Designing a nanobody against an anti-sigma factor antagonist

The surface this nanobody covers on its target, an anti-sigma factor antagonist, is a patch of helices and adjoining loops where hydrophobic side chains lie among polar and positively charged ones. Nothing here has been measured: the structures and all changes in binding are a model's predictions.

The target sequence: MSFNTEERYNCVIIEFKGNVMGGPDAIELNTTLHELIDSGKKNVVVDLARVKFMNSSGLGMLIGGLTTMRNAGGDLRIANAADKIESLLIITKLITVFEHFRSLDEAVASFEKQ

The starting nanobody: QVQLQESGGGLVQPGGSLRLSCAASGFINDESISYWVRQAPEKGLEWVSTILQGVGLTYYKESVKGRFTVSRDNAKNTLYLQMNSLKPEDAAQYYCATVDFPDDEDYSDYRGQGTQVTVSS

Computed backbone of the complex, before any changes:
């Protein structure tokens, strides 16, 4: 998979594209998140709208990112998960670990109320 | 095309142990997600434990943490649930389930027929 970043005044959006399956992509995401933290950016929204498929290594990648951001005093929130992805989160019980939103706008707005 | 077969249930006294097995009869991707659920009479399905195969992460219902261990033997294509310090409230029909990823576009969800665990003094 690939991902793009886009800054907002209150958070950084990371848009995932393609299949989320971990591996080298997990290393790249981890590097990106640490660079964001070093620049003072601790709030991230992961946009899953263009993610069709995710396996267990992909879920592990998201957990790693969440842990990284929370340890830095921020958060990682998810938006736009398709029904298949949401079902995986329910089965794994990760639906209760992430703050998740139906839309990107709602996820971004969730950081404005702080 | 994948069938799951649970075994290892039975009658045990409180404080006893059982090891449940769940053998798969077909190919399951090593990136699968497997889980155990249980159902006591006249109750709904209750989640017990999950393993994310690809990274080896395990999660447990709070009431079984420290007593139950989920694991997988990839060579035998078999999922295990080691249950220690069993309590009467653990008595249920136990089902294994697997979300498999046969290709990069879809997943399949399979569940076995269950094995009965009975805990009585």
């Amino acid at each position: 998979m690939s991902f793009n970043t886009e800054e907002r005044y209150n958070c950084v959006i990371i848009e995932f594209k393609g299949n989320v399956m971990g591996g080298p992509d997990a290393i790249e995401l981890n590097t990106t998140l640490h660079e964001l933290i070093d620049s003072g950016k601790k709030n991230v929204v992961v946009d899953l709208a263009r993610v069709k498929f995710m396996n267990s290594s992909g879920l592990g990648m998201l957990i790693g990112g969440l842990t990284t951001m929370r340890n830095a005093g921020g958060d990682l929130r998810i938006a736009n998960a398709a029904d298949k992805i949401e079902s995986l989160l329910i089965i794994t019980k990760l639906i209760t670990v992430f703050e998740h939103f139906r839309s990107l706008d709602e996820a971004v707005a969730s950081f404005e109320k702080q | 095309q994948v069938q799951l077969q649970e075994s290892g249930g039975g009658l045990v006294q409180p404080g006893g142990s059982l090891r449940l097995s769940c053998a798969a009869s077909g190919f399951i991707n090593d990136e699968s997600i497997s889980y155990w659920v249980r159902q006591a009479p006249e109750k709904g399905l209750e989640w017990v434990s999950t393993i994310l195969q690809g990274v080896g992460l395990t999660y447990y219902k709070e009431s079984v943490k420290g007593r139950f261990t989920v694991s997988r033997d990839n060579a035998k294509n078999t999922l295990y649930l080691q249950m220690n310090s069993l309590k009467p409230e653990d008595a249920a029909q136990y089902y294994c389930a697997t979300v498999d990823f046969p290709d990069d576009e879809d997943y399949s969800d399979y569940r076995g027929q269950g094995t009965q665990v009975t805990v009585s003094s």

Numbering runs sequentially along each chain, without an antibody scheme. Every mutation is in the nanobody, whose binding loops are CDR1, CDR2 and CDR3. Each trial modifies the current lead, the best design so far, and is compared with it.

What does Ile33→Gln + Leu52→Trp + Val55→Asn do to the starting design? It is predicted to weaken binding greatly. Ile33 in CDR1 rests against target Ser56 and Thr92, while in CDR2 Leu52 meets target Ser56 and Leu59, and Val55 meets target Ser57. The variant cannot be placed reliably on the target. Added polarity and bulk may spoil a close fit, but the three effects cannot be separated.

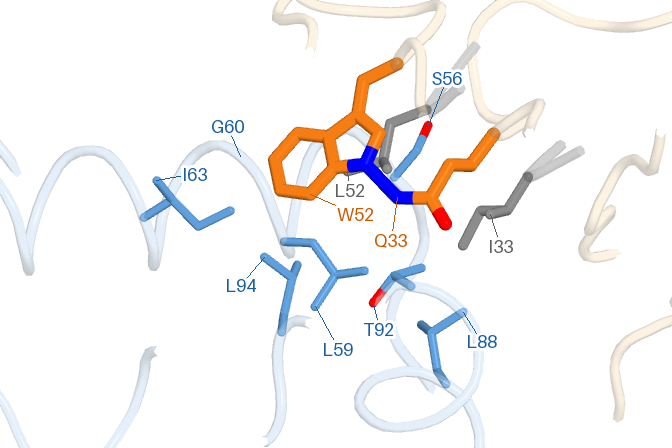
Leu52→Trp and Ile33→Gln near target Ser56, Leu59 and Thr92, with old side chains gray, new ones orange and target residues blue. Dashes in these pictures mark polar contacts in a single prediction; the text counts only contacts that most of the models share.

How about Leu52→Asp + Gly54→Ala + Asp106→Tyr? This comes out behind in the prediction. Asp52 still touches target Ser56 but loses target Leu59, and Ala54 merely touches the serine that glycine's backbone hydrogen-bonds to. In CDR3, Tyr106 gives up a salt bridge to target Lys84. Despite some new contacts elsewhere, putting a charge beside a target leucine is a plausible cost.

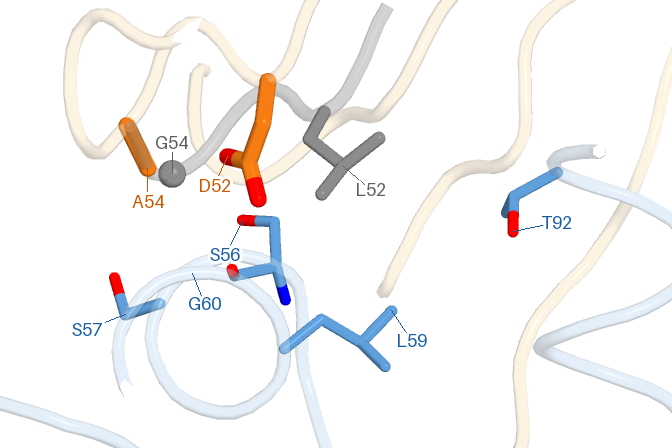
Leu52→Asp and Gly54→Ala beside target Ser56, Ser57 and Leu59.

What follows from Asp104→His + Asp106→Tyr + Tyr107→Asp, all in CDR3? Predicted binding is about the same. His104 gains contact with target Met21 and Phe53, and the salt bridge to target Lys84 passes from position 106 to Asp107, while binder Glu105 loses its backbone hydrogen bond to that lysine. Gains and losses seem to cancel.

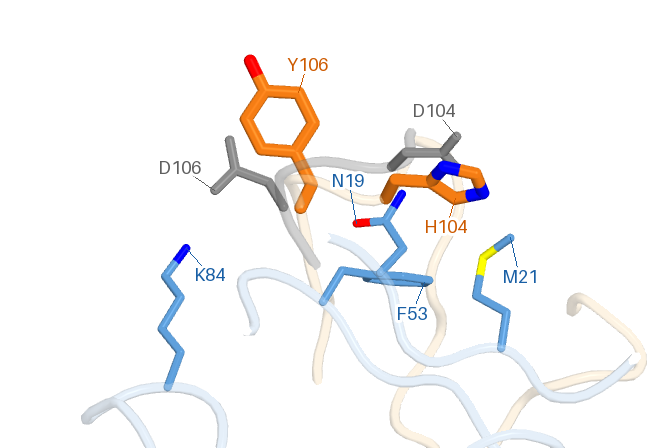
Asp106→Tyr and Asp104→His with target Met21, Phe53 and Lys84.

And Asp106→Thr on its own? The prediction hardly moves. Neutral threonine cannot form the salt bridge and only grazes target Phe53 and Lys84. The bridge therefore looks dispensable in this design, perhaps because water competes well for both charges.

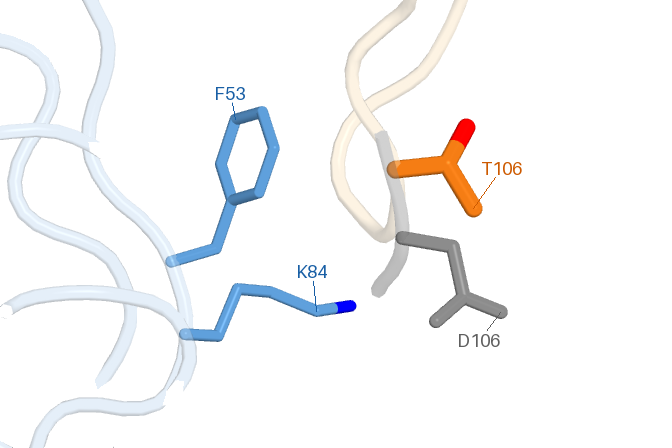
Asp106→Thr near target Phe53 and Lys84.

What does Glu105→Leu do next door? It leaves predicted binding essentially unchanged. This CDR3 residue hydrogen-bonds to target Lys84 through its backbone, and leucine keeps that bond, which probably explains why the side chain matters so little.

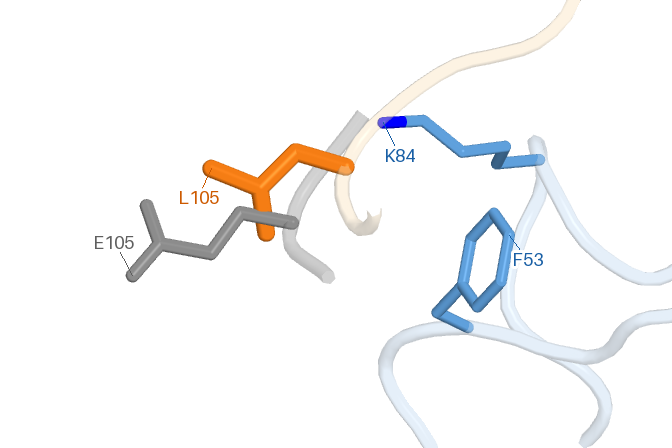
Glu105→Leu near target Phe53 and Lys84.

How does Glu31→His + Ile33→Lys + Phe101→Met fare? It is a far poorer predicted binder, with no dependable bound structure. In the current lead, CDR1's Glu31 lies against target Asn55 and hydrogen-bonds to the side chain and backbone of target Ser57, while CDR3's Phe101 covers target Phe53, Asn55 and Leu88. Histidine may fail to reproduce those bonds, and lysine brings a charge to the spot where Ile33 fits against the target.

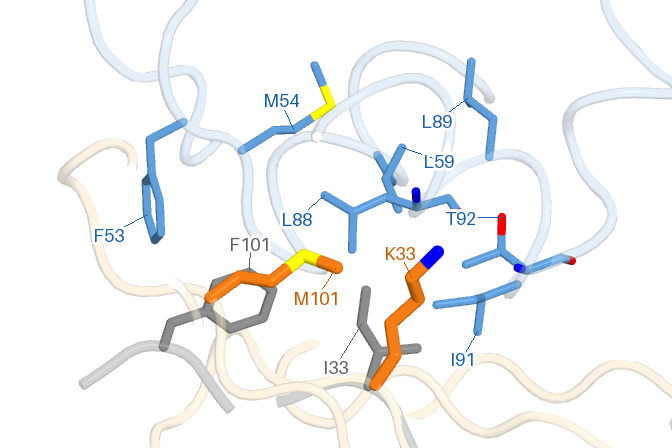
Phe101→Met and Ile33→Lys, overlaid on the current lead's pose, with target Phe53, Leu59, Leu88 and Thr92.

What happens in CDR2 with Thr50→Gln + Leu52→Tyr + Gly54→Leu? Predicted binding is much weaker, and the model finds no convincing placement. Thr50 only brushes target Thr92, but Leu52 and Gly54 both engage target Ser56. All three replacements are larger, so crowding is a reasonable guess, as is the loss of glycine's backbone freedom.

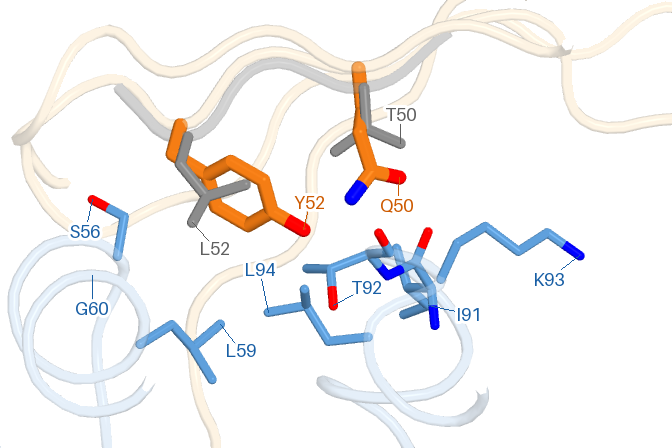
Leu52→Tyr and Thr50→Gln, overlaid on the current lead's pose, with target Ser56, Leu59 and Thr92.

Where does Glu31→Val + Thr50→Met + Leu52→Tyr land? Far behind in the prediction, with its position on the target uncertain. Valine cannot supply glutamate's side-chain hydrogen bonds to target Ser57, and methionine and tyrosine add bulk near target Thr92 and Leu59. Every variant replacing Leu52 has now fallen behind, which suggests that leucine suits the site, although none changes it alone.

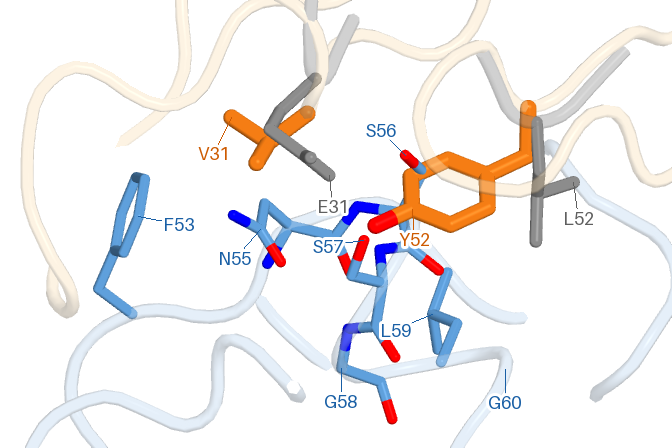
Leu52→Tyr and Glu31→Val, overlaid on the current lead's pose, with target Asn55, Ser56, Ser57 and Leu59.

What of Tyr35→His + Phe101→Val + Asp104→Lys? The set is predicted to diminish binding sharply. Tyr35 in CDR1 leans on target Ile91, Phe101 reaches target Phe53 and Leu88, and Asp104 is at the fringe of the interface. Shrinking two aromatic side chains may remove useful hydrophobic contact, though there is no trustworthy structure of the variant complex to check.

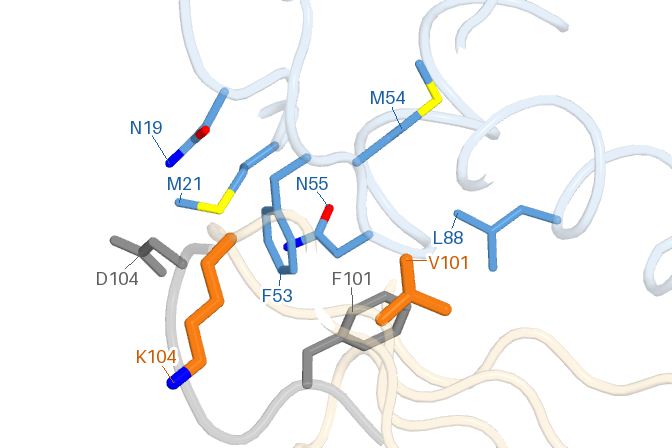
Phe101→Val and Asp104→Lys, overlaid on the current lead's pose, with target Met21, Phe53, Asn55 and Leu88.

How does Leu57→Phe + Asp106→Trp + Asp109→Leu compare with the current lead, still the starting design? It is predicted to strengthen binding, and all three mutations carry forward. In CDR2, Phe57 settles against target Ile63, which leucine scarcely reaches. In CDR3, Trp106 loses the salt bridge to target Lys84, and Leu109 comes just within reach of target Ile91. Binder Tyr59 also gains contact with target Val97. Better coverage of hydrophobic helix surface is a likely explanation, but no single mutation can claim the gain.

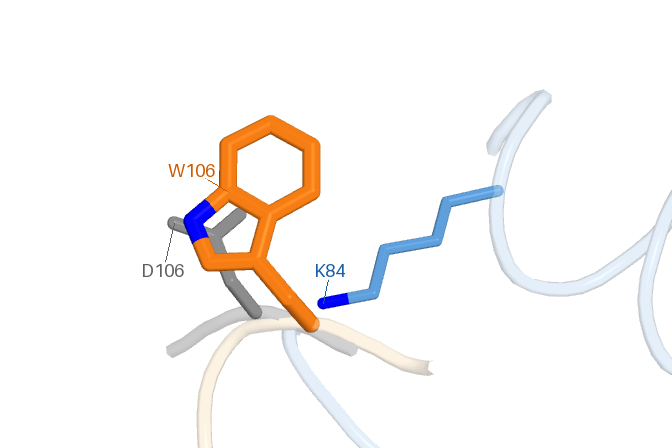
Asp106→Trp beside target Lys84.

What does Tyr59→Pro do to this design? It makes a poorer predicted binder. Tyr59 in CDR2 lies across target Lys93, Leu94 and Val97 and hydrogen-bonds to the backbone of target Thr92 and Leu94. Proline keeps only a glancing contact with target Leu94, and binder Glu31 loses contacts too. The position appears to need a side chain with reach, and proline may also distort the backbone.

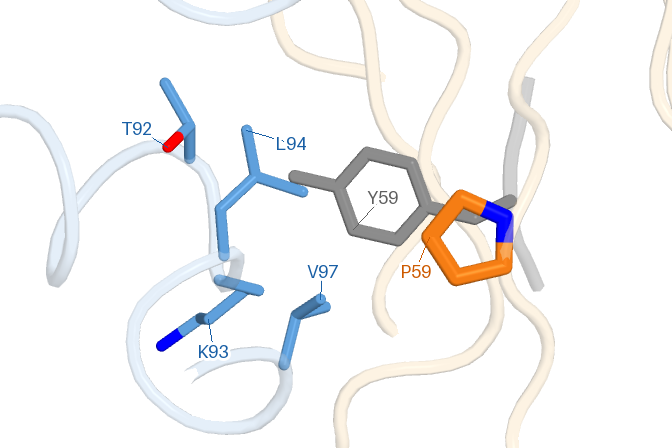
Tyr59→Pro with target Thr92, Lys93, Leu94 and Val97.

How about Leu109→Phe? Predicted binding stays level, and leucine is kept. Either side chain only skims target Ile91, so the ring apparently finds little more surface to cover from this part of CDR3.

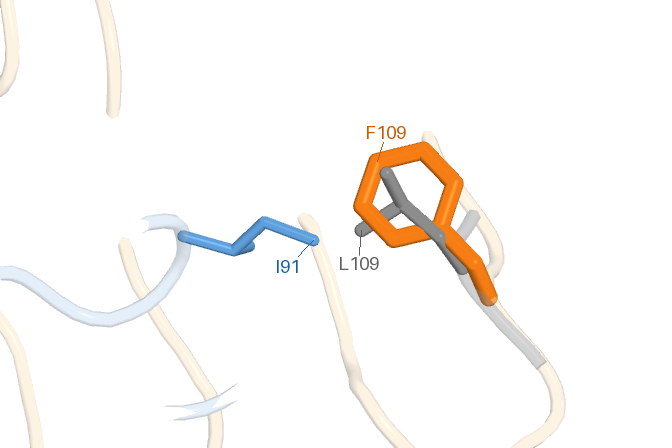
Leu109→Phe near target Ile91.

What comes of Thr50→Tyr + Val55→Ile + Val99→Tyr? Predicted binding is far weaker, with no reliable bound arrangement. In the current lead, Thr50 hydrogen-bonds to the backbone of target Thr92, Val55 fits against target Ser57 and Gly60, and CDR3's Val99 meets target Leu88. These compact residues already reach the target, so there may be no room for larger ones.

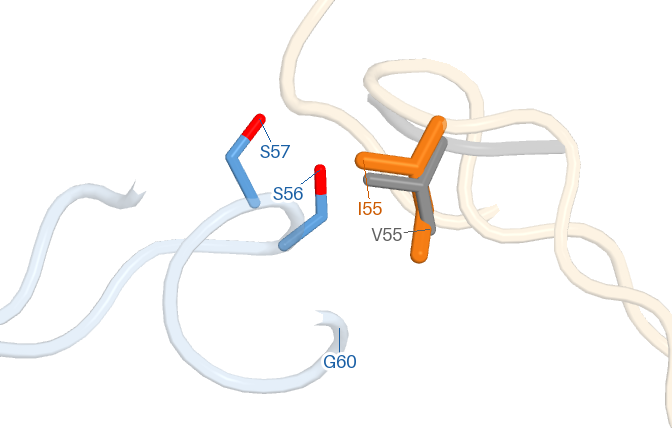
Val55→Ile with target Ser56, Ser57 and Gly60.

And Phe101→Pro by itself? It is predicted to boost binding and joins the current lead. Proline keeps the contact with target Asn55 but gives up target Phe53 and Leu88. Elsewhere, binder Ile33 gains target Leu59, and binder Tyr35 and framework Trp47 engage target Thr92, while some contacts with target Ser56 disappear. This exchange does not clearly explain the gain. Proline may favor a useful CDR3 shape; methionine and valine were tried here only alongside other mutations, so they offer no clean comparison.

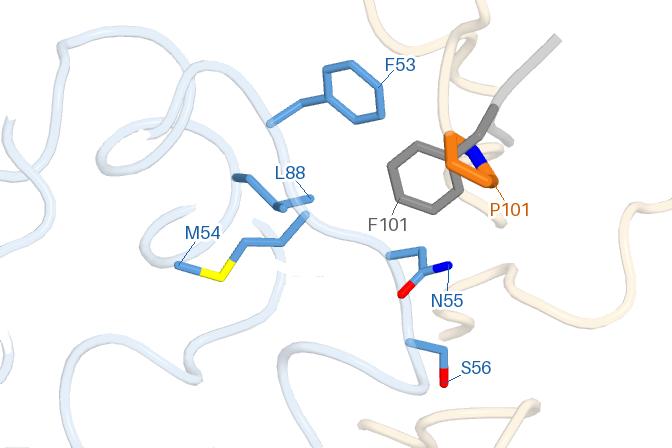
Phe101→Pro with target Phe53, Asn55 and Leu88.

What is the effect of Phe57→Leu + Trp106→Thr + Tyr107→Glu? The variant comes out far behind in the prediction. Phe57 rests on target Ile63 and Leu94, whereas leucine only grazes target Gly60. Thr106 has less contact with target Lys84 than tryptophan does. Tyr107, which by now lies against target Phe53 and Leu88 and hydrogen-bonds to the backbone of target Met54, becomes a glutamate with no lasting contact. Uncovering two hydrophobic patches at once probably contributes.

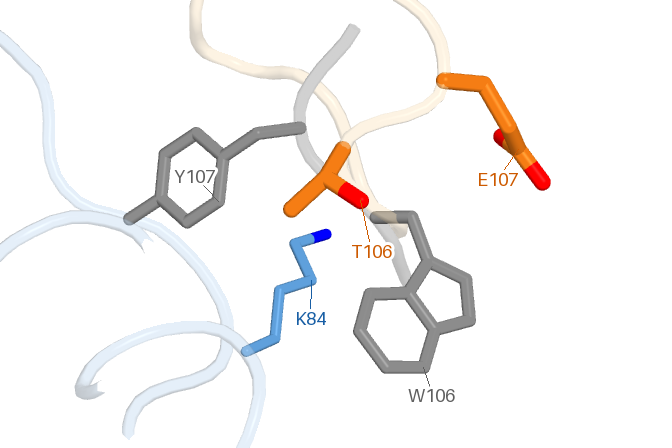
Tyr107→Glu and Trp106→Thr near target Lys84, with the current lead overlaid on the variant's pose.

How does Tyr59→Phe + Asp100→Glu + Trp106→Asp fare? It is a better predicted binder and becomes the current lead. Without the hydroxyl, position 59 loses a hydrogen bond, here to target Thr96, and shifts from target Lys93 to target Ile63 and Leu94 while keeping target Val97. Asp106 restores the salt bridge to target Lys84, and CDR3 position 100 makes no stable contact either way. The more hydrophobic seat for the ring is an attractive explanation, since the bridge mattered little earlier, but the mutations are not tested separately.

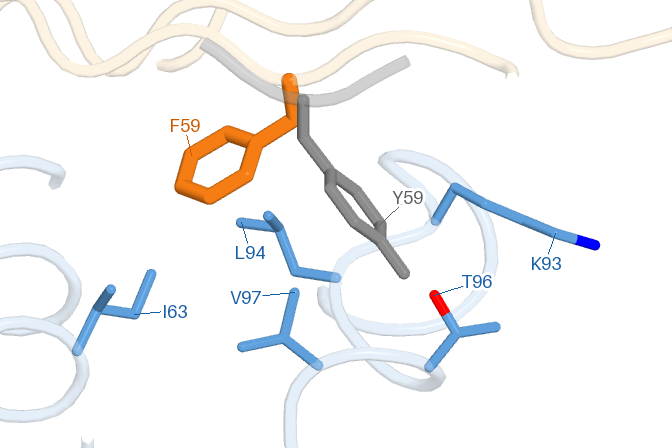
Tyr59→Phe with target Ile63, Lys93, Leu94, Thr96 and Val97.

What about Phe57→Arg + Glu105→Arg + Asp106→Lys? It is predicted to weaken binding severely, leaving no credible placement on the target. Phe57 covers target Gly60 and Ile63, Glu105 just brushes target Phe53, and Asp106 pairs with target Lys84. A charge on hydrophobic surface and repulsion from the target lysine could both contribute.

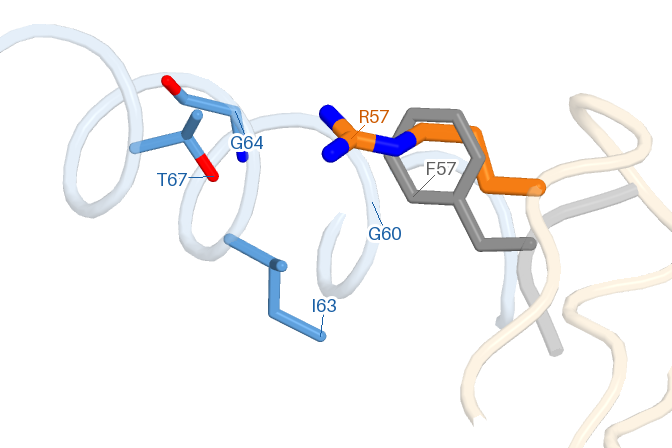
Phe57→Arg with target Gly60, Ile63, Gly64 and Thr67.

The best design overall thus carries Leu57→Phe + Tyr59→Phe + Asp100→Glu + Phe101→Pro + Asp109→Leu, with position 106 back at its original aspartate. Its predicted binding is far stronger than that of the starting design, and its interface is modelled with confidence.

Its sequence: QVQLQESGGGLVQPGGSLRLSCAASGFINDESISYWVRQAPEKGLEWVSTILQGVGFTFYKESVKGRFTVSRDNAKNTLYLQMNSLKPEDAAQYYCATVEPPDDEDYSLYRGQGTQVTVSS

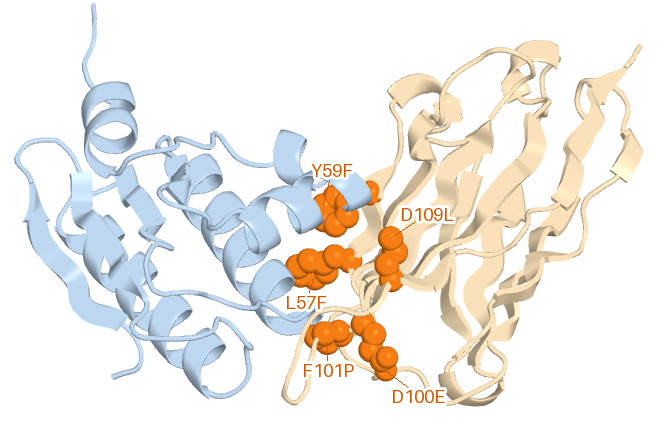
The whole final complex, with the target pale blue, the binder pale orange and side chains that differ from the start as orange spheres.

So what does this target want from a binder? The predictions favor hydrophobic coverage of its helices, with phenylalanines at binder positions 57 and 59 together covering target Gly60, Ile63, Leu94 and Val97. They favor keeping the binder's Ile33, Thr50, Leu52, Val55 and Val99 modest in size, with Tyr35 against target Ile91, although this evidence comes from combined mutations. At target Ser56 and Ser57, the preferred designs keep hydrogen bonds from binder Glu31 and the backbone of Gly54.

In CDR3, the predictions favor proline at 101 and, alongside it, Tyr107 over target Phe53, Met54 and Leu88. An aspartate at 106 complements target Lys84 but appears optional, and positions 105 and 109 tolerate the single changes tried. The things to avoid, by these predictions, are bulk or new charge among the close-fitting residues of CDR1 and CDR2, proline at binder position 59, and combinations that put positive charge against target Ile63 and Lys84.